# Designing a nanobody against a Flavobacteriaceae four helix bundle protein

The target, a four helix bundle protein from Flavobacteriaceae: MTIQRFEDLKVWQKSQDLAVLIYKQFRDSKDFGFREQITRASVSISNNIAEGFERSSNADFKRFLYFSLASNSELRSMFYLAQSL

The starting nanobody, numbered sequentially along its chain: QVQLVESGGGLVQAGGSLRLSCAASRSTFSILNMGWYRQAPGKQRELVADIFDDGIIFYADSVKGRFTIARDNAKNTAYLQMNSLKPEDTAVYYCNARRRPDYDDELWGQGTQVTVSS

Predicted complex (target, then binder):
């Protein structure tokens, strides 16, 4: 299957599903600073994938995927903190 | 306010070398990545090189083997060593970076002209 739109990428689709889950999980949180950070990190994963897909070179696309990985690592770190509280 | 301060551009003959510098001033946060895009007249900006705080490096295919990127994390400064320069390397070179923890906000330098003559 030829991928012509970032919406067709499975990794993008899964990252969107994760963002929805994060928004639902923290919708009623009173820790506004933590909620803002974790929801932003979750959305950044899929946004960087989408922006990278639109880049003109493979090197730039891979670079944006690395930005997405950094956002994913930030999200994982925040999950460990949330589990400890 | 964080600013990227660029230096090192100029005019050089084909086959020559230049070294670009980019420093992130006034930052109290660590810089995730520092690198360069370049733009020739009438063309889109294209990635040249980028280096992350963990040492991961990206190069455009057109510069591999000729350009070397490095960073000094203590000074928040990146360096681009450009060897074996070609006329097609002529462009404005823009430093680019993102900060931890907000990886979505890009910082851009003002640009520095590199001109490679025959």
């Amino acid at each position: 299957m030829t991928i012509q739109r970032f919406e067709d990428l499975k990794v993008w689709q899964k990252s969107q599903d994760l963002a929805v889950l994060i928004y639902k999980q923290f919708r009623d949180s009173k820790d506004f600073g933590f909620r803002e950070q974790i929801t932003r990190a979750s959305v950044s994963i899929s946004n960087n994938i989408a922006e990278g897909f639109e880049r003109s070179s493979n090197a730039d696309f891979k670079r944006f995927l690395y930005f997405s990985l950094a956002s994913n690592s930030e999200l994982r770190s925040m999950f460990y903190l949330a589990q400890s509280l | 306010q964080v600013q990227l301060v660029e230096s090192g551009g100029g005019l050089v003959q084909a086959g020559g070398s230049l070294r670009l510098s980019c420093a992130a001033s006034r930052s109290t946060f660590s810089i995730l990545n520092m690198g360069w895009y370049r733009q020739a007249p009438g063309k889109q900006r294209e990635l040249v090189a980028d280096i992350f705080d963990d040492g991961i490096i990206f190069y455009a295919d057109s510069v591999k083997g000729r350009f070397t990127i490095a960073r000094d994390n203590a000074k928040n400064t990146a360096y681009l060593q450009m060897n074996s320069l070609k006329p097609e390397d002529t462009a404005v070179y823009y430093c680019n970076a993102r900060r931890r923890p907000d990886y979505d906000d890009e910082l851009w330098g003002q640009g520095t002209q590199v001109t490679v003559s025959s």

Nothing here was measured, and every structure and outcome comes from a computer prediction.

## 1. F58->Y

The nanobody's F58, in CDR2, rests against the target's K62, R63 and Y66. What does adding a hydroxyl with F58->Y do?

Predicted binding is weaker, and the model finds no reliable placement for the variant. The site may lack room for a polar tip on the ring.

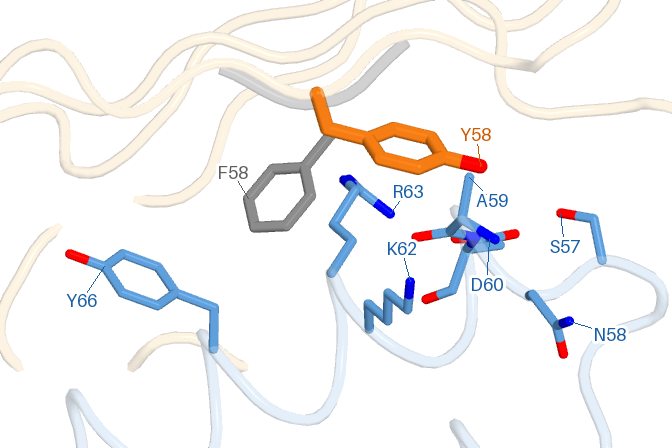
F58->Y near target K62, R63 and Y66, with the old side chain gray, the new one orange and target residues blue. In every panel, a dashed line is a polar contact in that particular model; some don't hold up in repeat predictions, and the text doesn't count them.

## 2. D50->G

D50, also in CDR2, forms a salt bridge with the target's R63. What happens when D50->G removes the side chain?

The variant scores below the working design, still the starting sequence, and its docking is uncertain. Glycine cannot pair with arginine, a likely cost.

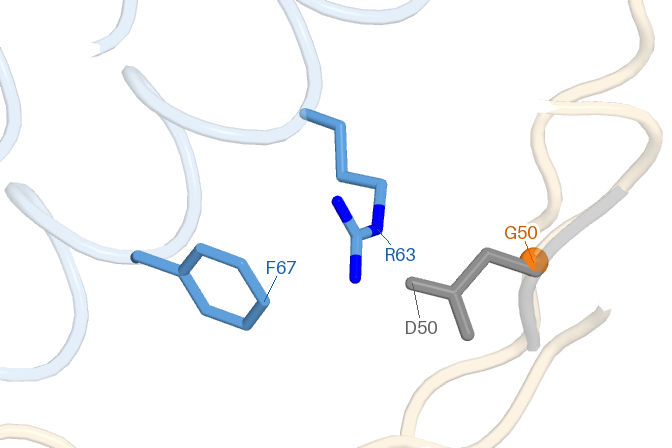
D50->G with target R63 and F67.

## 3. R98->W

In CDR3, R98 hydrogen-bonds to the target's N48 and lies against its F67. How does the large aromatic side chain of R98->W fare?

It comes out behind in the prediction, without a dependable pose. Tryptophan could in principle stack on a phenylalanine, but may be too rigid to reach both partners.

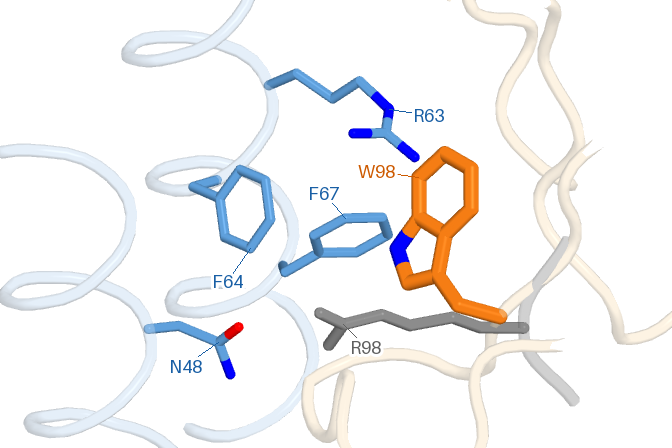
R98->W with target N48, F64 and F67.

## 4. R98->L

R98->L offers the same target partners, N48 and F67, a smaller hydrophobic group. Does that suit them?

Leucine is inferior by the score, and the complex is unresolved. Bulk alone seems not to be the issue, since this change also gives up arginine's charge and polar tip.

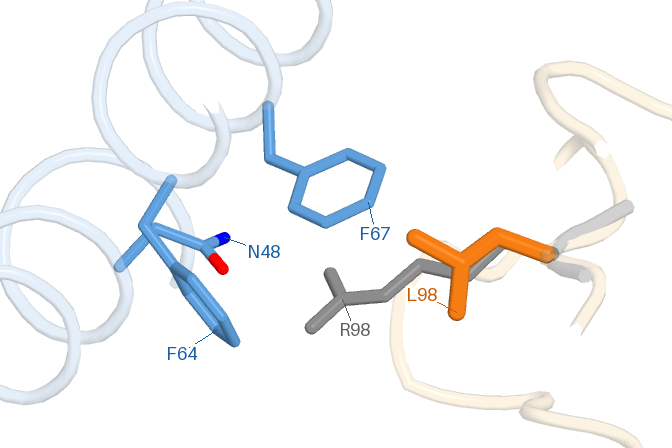
R98->L with target N48, F64 and F67.

## 5. R98->F

What about R98->F, which puts a plain ring where arginine meets the target's N48 and F67?

Predicted binding is again weaker, with no trustworthy pose. These replacements together suggest that a hydrophobic surface cannot stand in for arginine's long, flexible, hydrogen-bonding side chain.

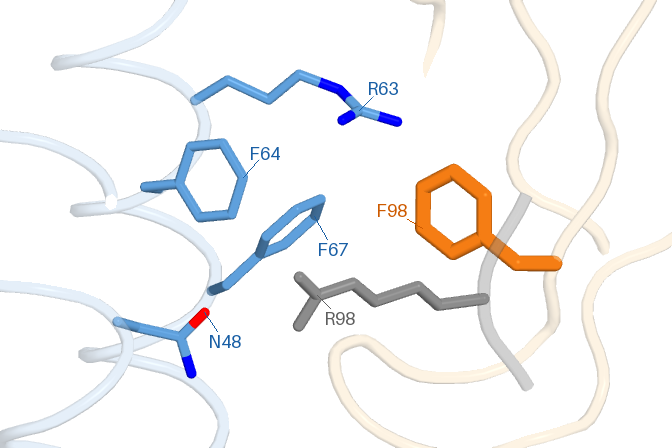
R98->F with target N48, F64 and F67.

## 6. I56->L + D104->T

I56 in CDR2 touches the target's Y66, while D104 in CDR3 hydrogen-bonds to its S44 and N48. What follows from I56->L + D104->T?

The pair scores below the working design and cannot be placed with confidence. Either the shifted branch of leucine or the lost carboxylate could be responsible.

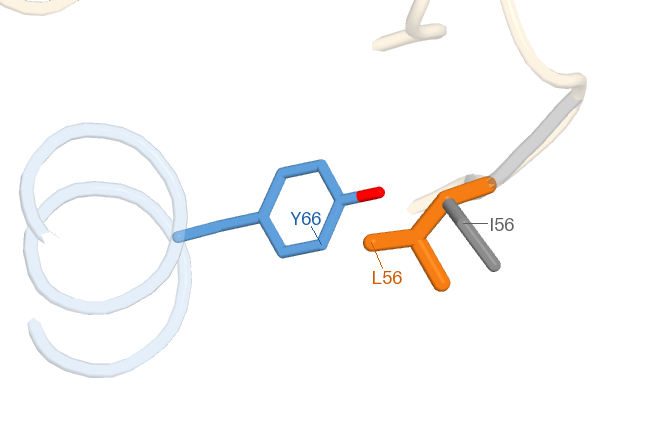
I56->L with target Y66.

## 7. D50->F

D50->F trades the salt bridge to the target's R63 for a ring. Can an aromatic partner serve that arginine?

The variant comes out behind in the prediction, its position unsettled. Rings can attract arginine, but this one probably fits less well than the short acid.

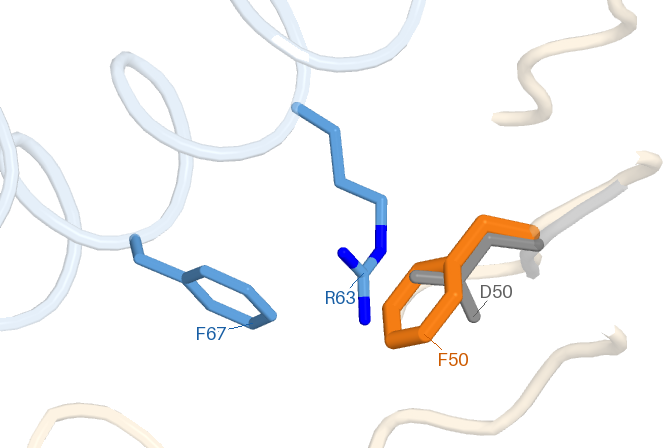
D50->F with target R63 and F67.

## 8. N33->D

N33, in CDR1, sits against the target's F67. N33->D keeps its shape and adds a negative charge. How is that received?

Predicted binding is weaker, and no clear pose emerges. Burying a charge beside a phenyl ring may be costly.

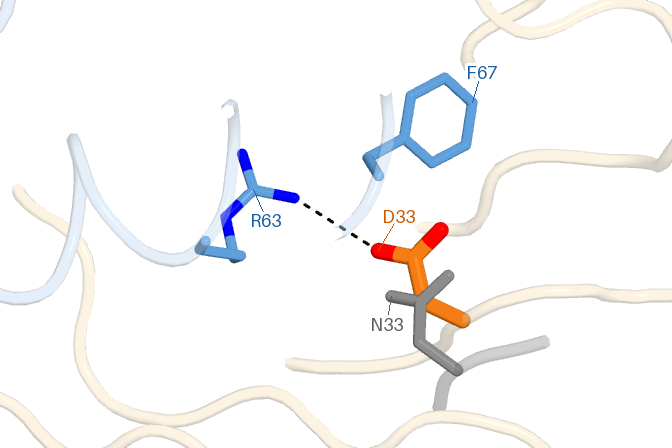
N33->D with target R63 and F67.

## 9. N33->V

Would the nonpolar side chain of N33->V make a better neighbor for the target's F67 than asparagine?

Valine is inferior by the score, with doubtful docking. The position may favor a neutral polar group, or dislike branching next to the backbone.

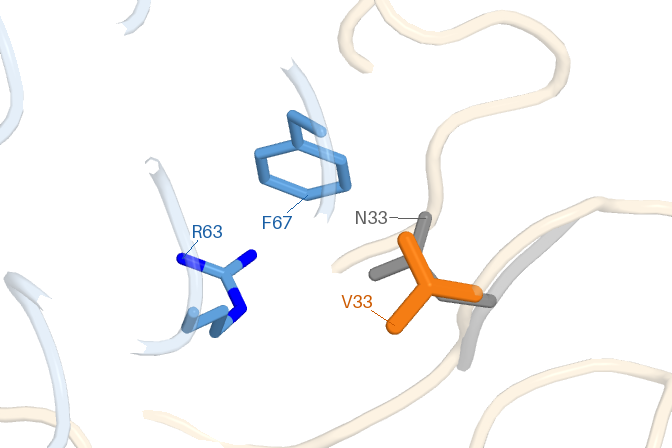
N33->V with target R63 and F67.

## 10. D50->E

D50->E keeps the charge that pairs with the target's R63 but extends it by a carbon. Does length matter?

The variant scores below the working design and lacks a convincing pose. Charge alone is apparently not enough, and aspartate's reach probably matters too.

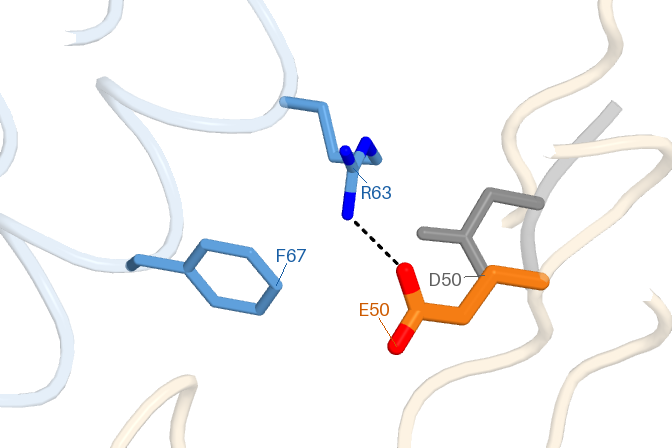
D50->E with target R63 and F67.

## 11. N33->I

N33->I brings a larger hydrophobic group to where asparagine meets the target's F67. What is the effect?

This change comes out behind in the prediction, with the binding mode uncertain. Like valine, isoleucine is branched and nonpolar, and either trait could be the trouble.

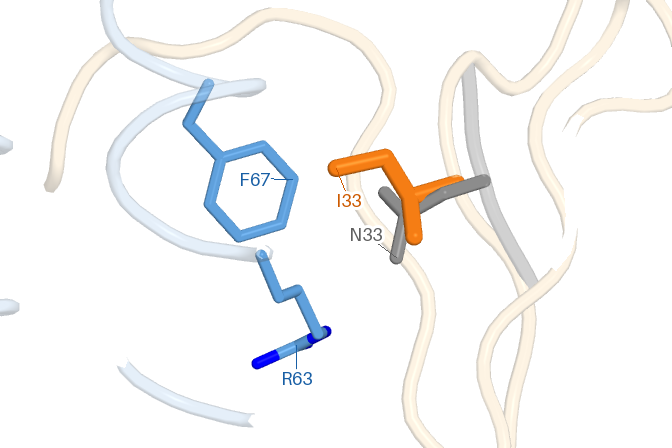
N33->I with target R63 and F67.

## 12. D104->S

D104 hydrogen-bonds to the target's S44 and N48. Can the small hydroxyl of D104->S do that job?

Predicted binding is weaker, and the model cannot settle on a placement. At this stage the loop may depend on the acid, which would also fit step 6.

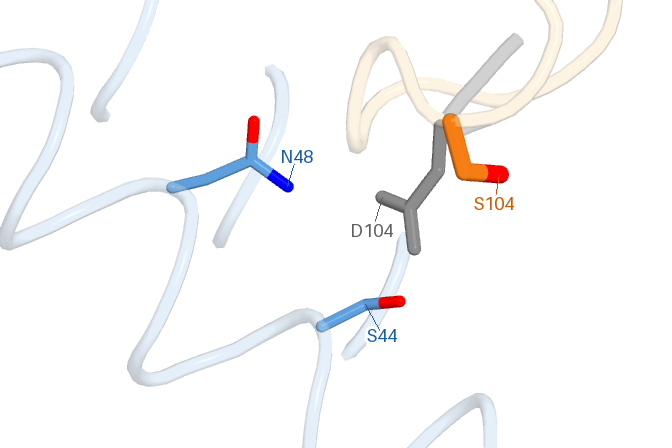
D104->S with target S44 and N48.

## 13. N33->S + E106->W

N33 touches the target's F67, whereas E106 in CDR3 has no lasting contact. What comes of N33->S + E106->W?

Predicted binding is stronger, and this becomes the working design. S33 still touches F67, and W106 lies against the target's F64 and F67. CDR3 contacts also rearrange: R100 gains a salt bridge to target E74, and P101 meets target A70 and bonds through its backbone to target N48. The nanobody's N96 loses its bond to target R63, and its Y103 leaves target A70 and S71.

Covering aromatic surface with tryptophan is a plausible gain, but neither change is tested alone, so the credit is shared.

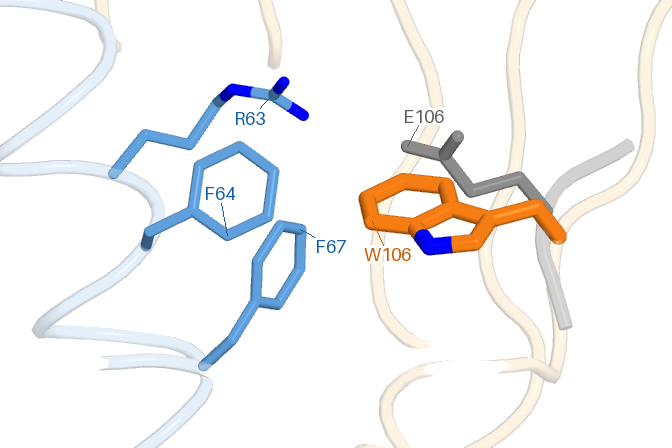
E106->W with target R63, F64 and F67.

## 14. D102->S

D102, in CDR3, forms a salt bridge with the target's R40 but sits near the like charge of its E74. What does the neutral D102->S do?

The variant scores about level with the working design and is not kept. S102 touches target A41 and hydrogen-bonds to E74. Nearby, the nanobody's Y103 moves from target N47 to R40, and the P101 backbone switches from target N48 to S44. Relieving the repulsion may roughly offset losing the salt bridge.

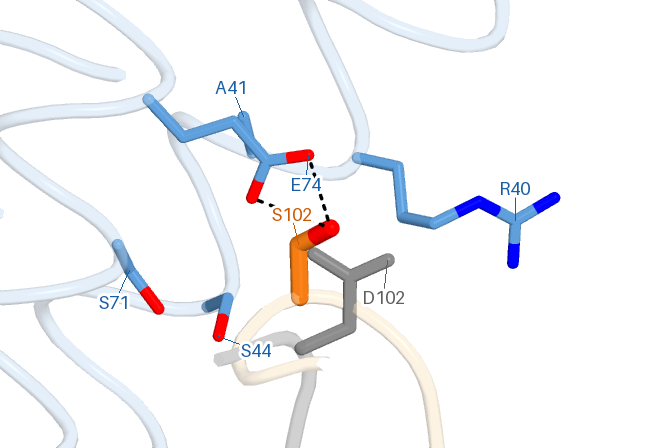
D102->S with target R40, A41 and E74.

## 15. F58->L

F58 rests on the target's K62, R63 and Y66. How does the smaller side chain of F58->L compare?

Leucine is superior by the score and joins the working design. It keeps the same partners, while the nanobody's S33 and N96 gain hydrogen bonds to target R63. S33 leaves target F67, and framework residue Y37 loses its bond to target R55 and its packing against R63. Less bulk may let the polar groups settle around that arginine, consistent with the result for the larger tyrosine.

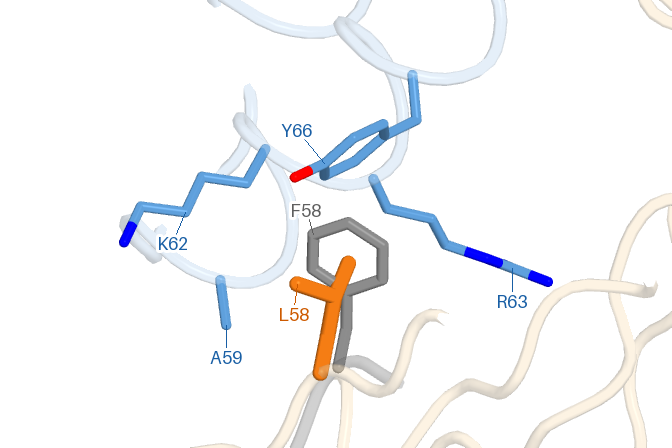
F58->L with target K62, R63 and Y66.

## 16. F52->L + D104->E

F52 in CDR2 contacts the target's R63, Y66 and F67, while D104 now only grazes its R40. Where does F52->L + D104->E land?

Predicted binding is essentially unchanged, and the working design stays. L52 retains only Y66, E104 has no consistent partner, and S33 regains target F67. The contacts do not explain why the lost packing costs so little.

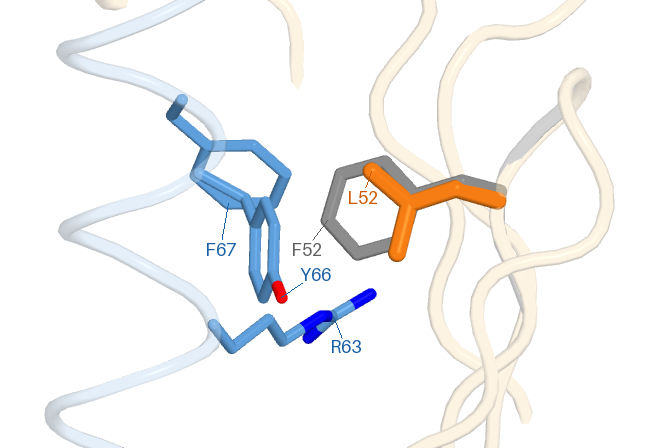
F52->L with target R63, Y66 and F67.

## 17. L32->F + R98->Y

L32 in CDR1 and R98 both lean on the target's F67, and R98 also bonds to its N48. What happens when L32->F + R98->Y puts rings at both positions?

The variant comes out far behind in the prediction, with no credible pose. Crowding around F67 or the loss of arginine could be the cause, and this pairing cannot separate them.

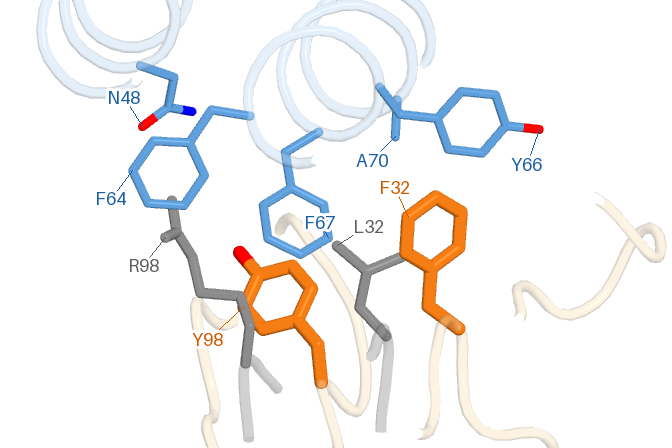
L32->F + R98->Y with target N48, F67 and A70.

## 18. D102->S

D102 still pairs with the target's R40 and lies close to its E74. How does D102->S fare now that L58 is present?

It scores above the working design and is carried forward. S102 touches target R40 and A41 and hydrogen-bonds to E74, while the P101 backbone loses its bond to target N48. Turning a repulsion into a hydrogen bond probably helps, though the contacts leave unclear why the benefit appears only with L58.

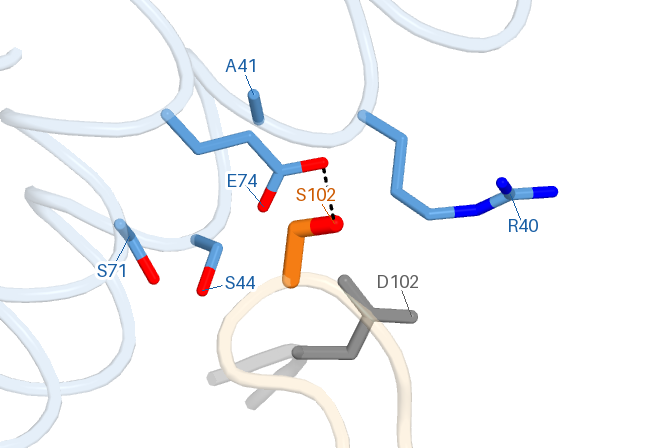
D102->S with target R40, A41 and E74.

## 19. D50->E

D50 retains its salt bridge to the target's R63. What does D50->E do in the revised interface?

Predicted binding is much weaker, so aspartate stays. E50 keeps the salt bridge, but the nanobody shifts: L32 leaves target A70, S33 loses its bond to R63, and the P101 backbone loses its bond to target S44. The longer acid seems to preserve its own pairing at the expense of the surrounding fit.

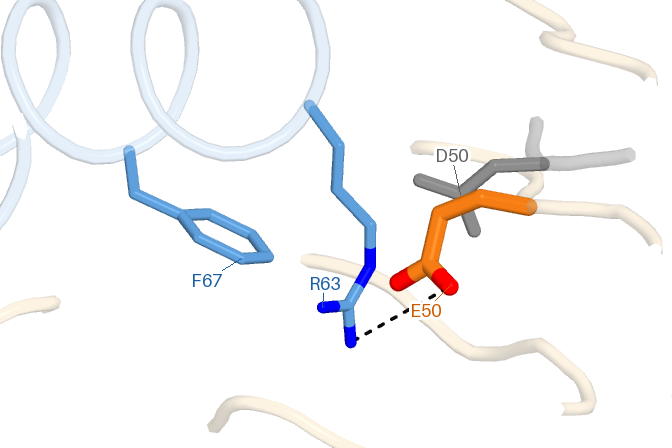
D50->E with target R63 and F67.

## What this target wants

The best design carries N33->S + F58->L + D102->S + E106->W, and scores far above the start with a confidently predicted interface.

Its sequence: QVQLVESGGGLVQAGGSLRLSCAASRSTFSILSMGWYRQAPGKQRELVADIFDDGIILYADSVKGRFTIARDNAKNTAYLQMNSLKPEDTAVYYCNARRRPSYDDWLWGQGTQVTVSS

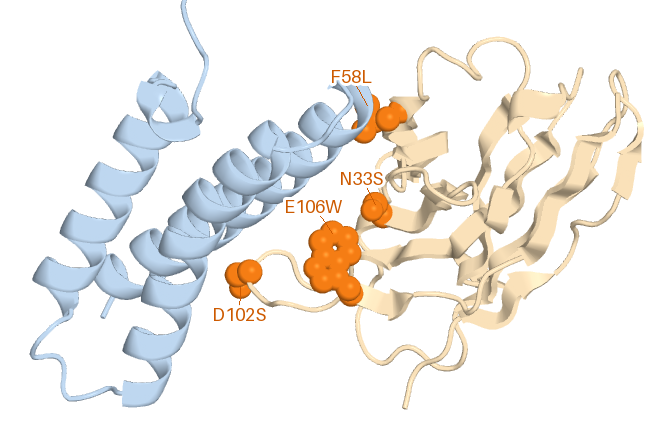
The whole final complex, with the target pale blue, the nanobody pale orange and side chains that differ from the start as orange spheres.

The predictions favor surrounding the target's R63 with well-fitted polar groups. The nanobody's D50 supplies the salt bridge, and S33, Y37 and N96 add hydrogen bonds. Position 50 does best as aspartate, ahead of glycine, phenylalanine and even glutamate. At position 33, small, neutral serine is accommodated, while aspartate, valine and isoleucine are disfavored.

They also favor covering the target's F64, Y66 and F67 with the nanobody's L32, F52, I56, L58, R98 and W106. More bulk is not always rewarded: position 58 prefers leucine to either ring tried, and hydrophobic or aromatic replacements for R98 are best avoided.

Between the target's oppositely charged R40 and E74, the final model favors a neutral hydroxyl at nanobody position 102, flanked by P101 against target S44, A70 and S71, and by Y103 against R40. That preference depends on the rest of the design, so a change that makes no predicted difference once can be worth retesting after the interface has moved.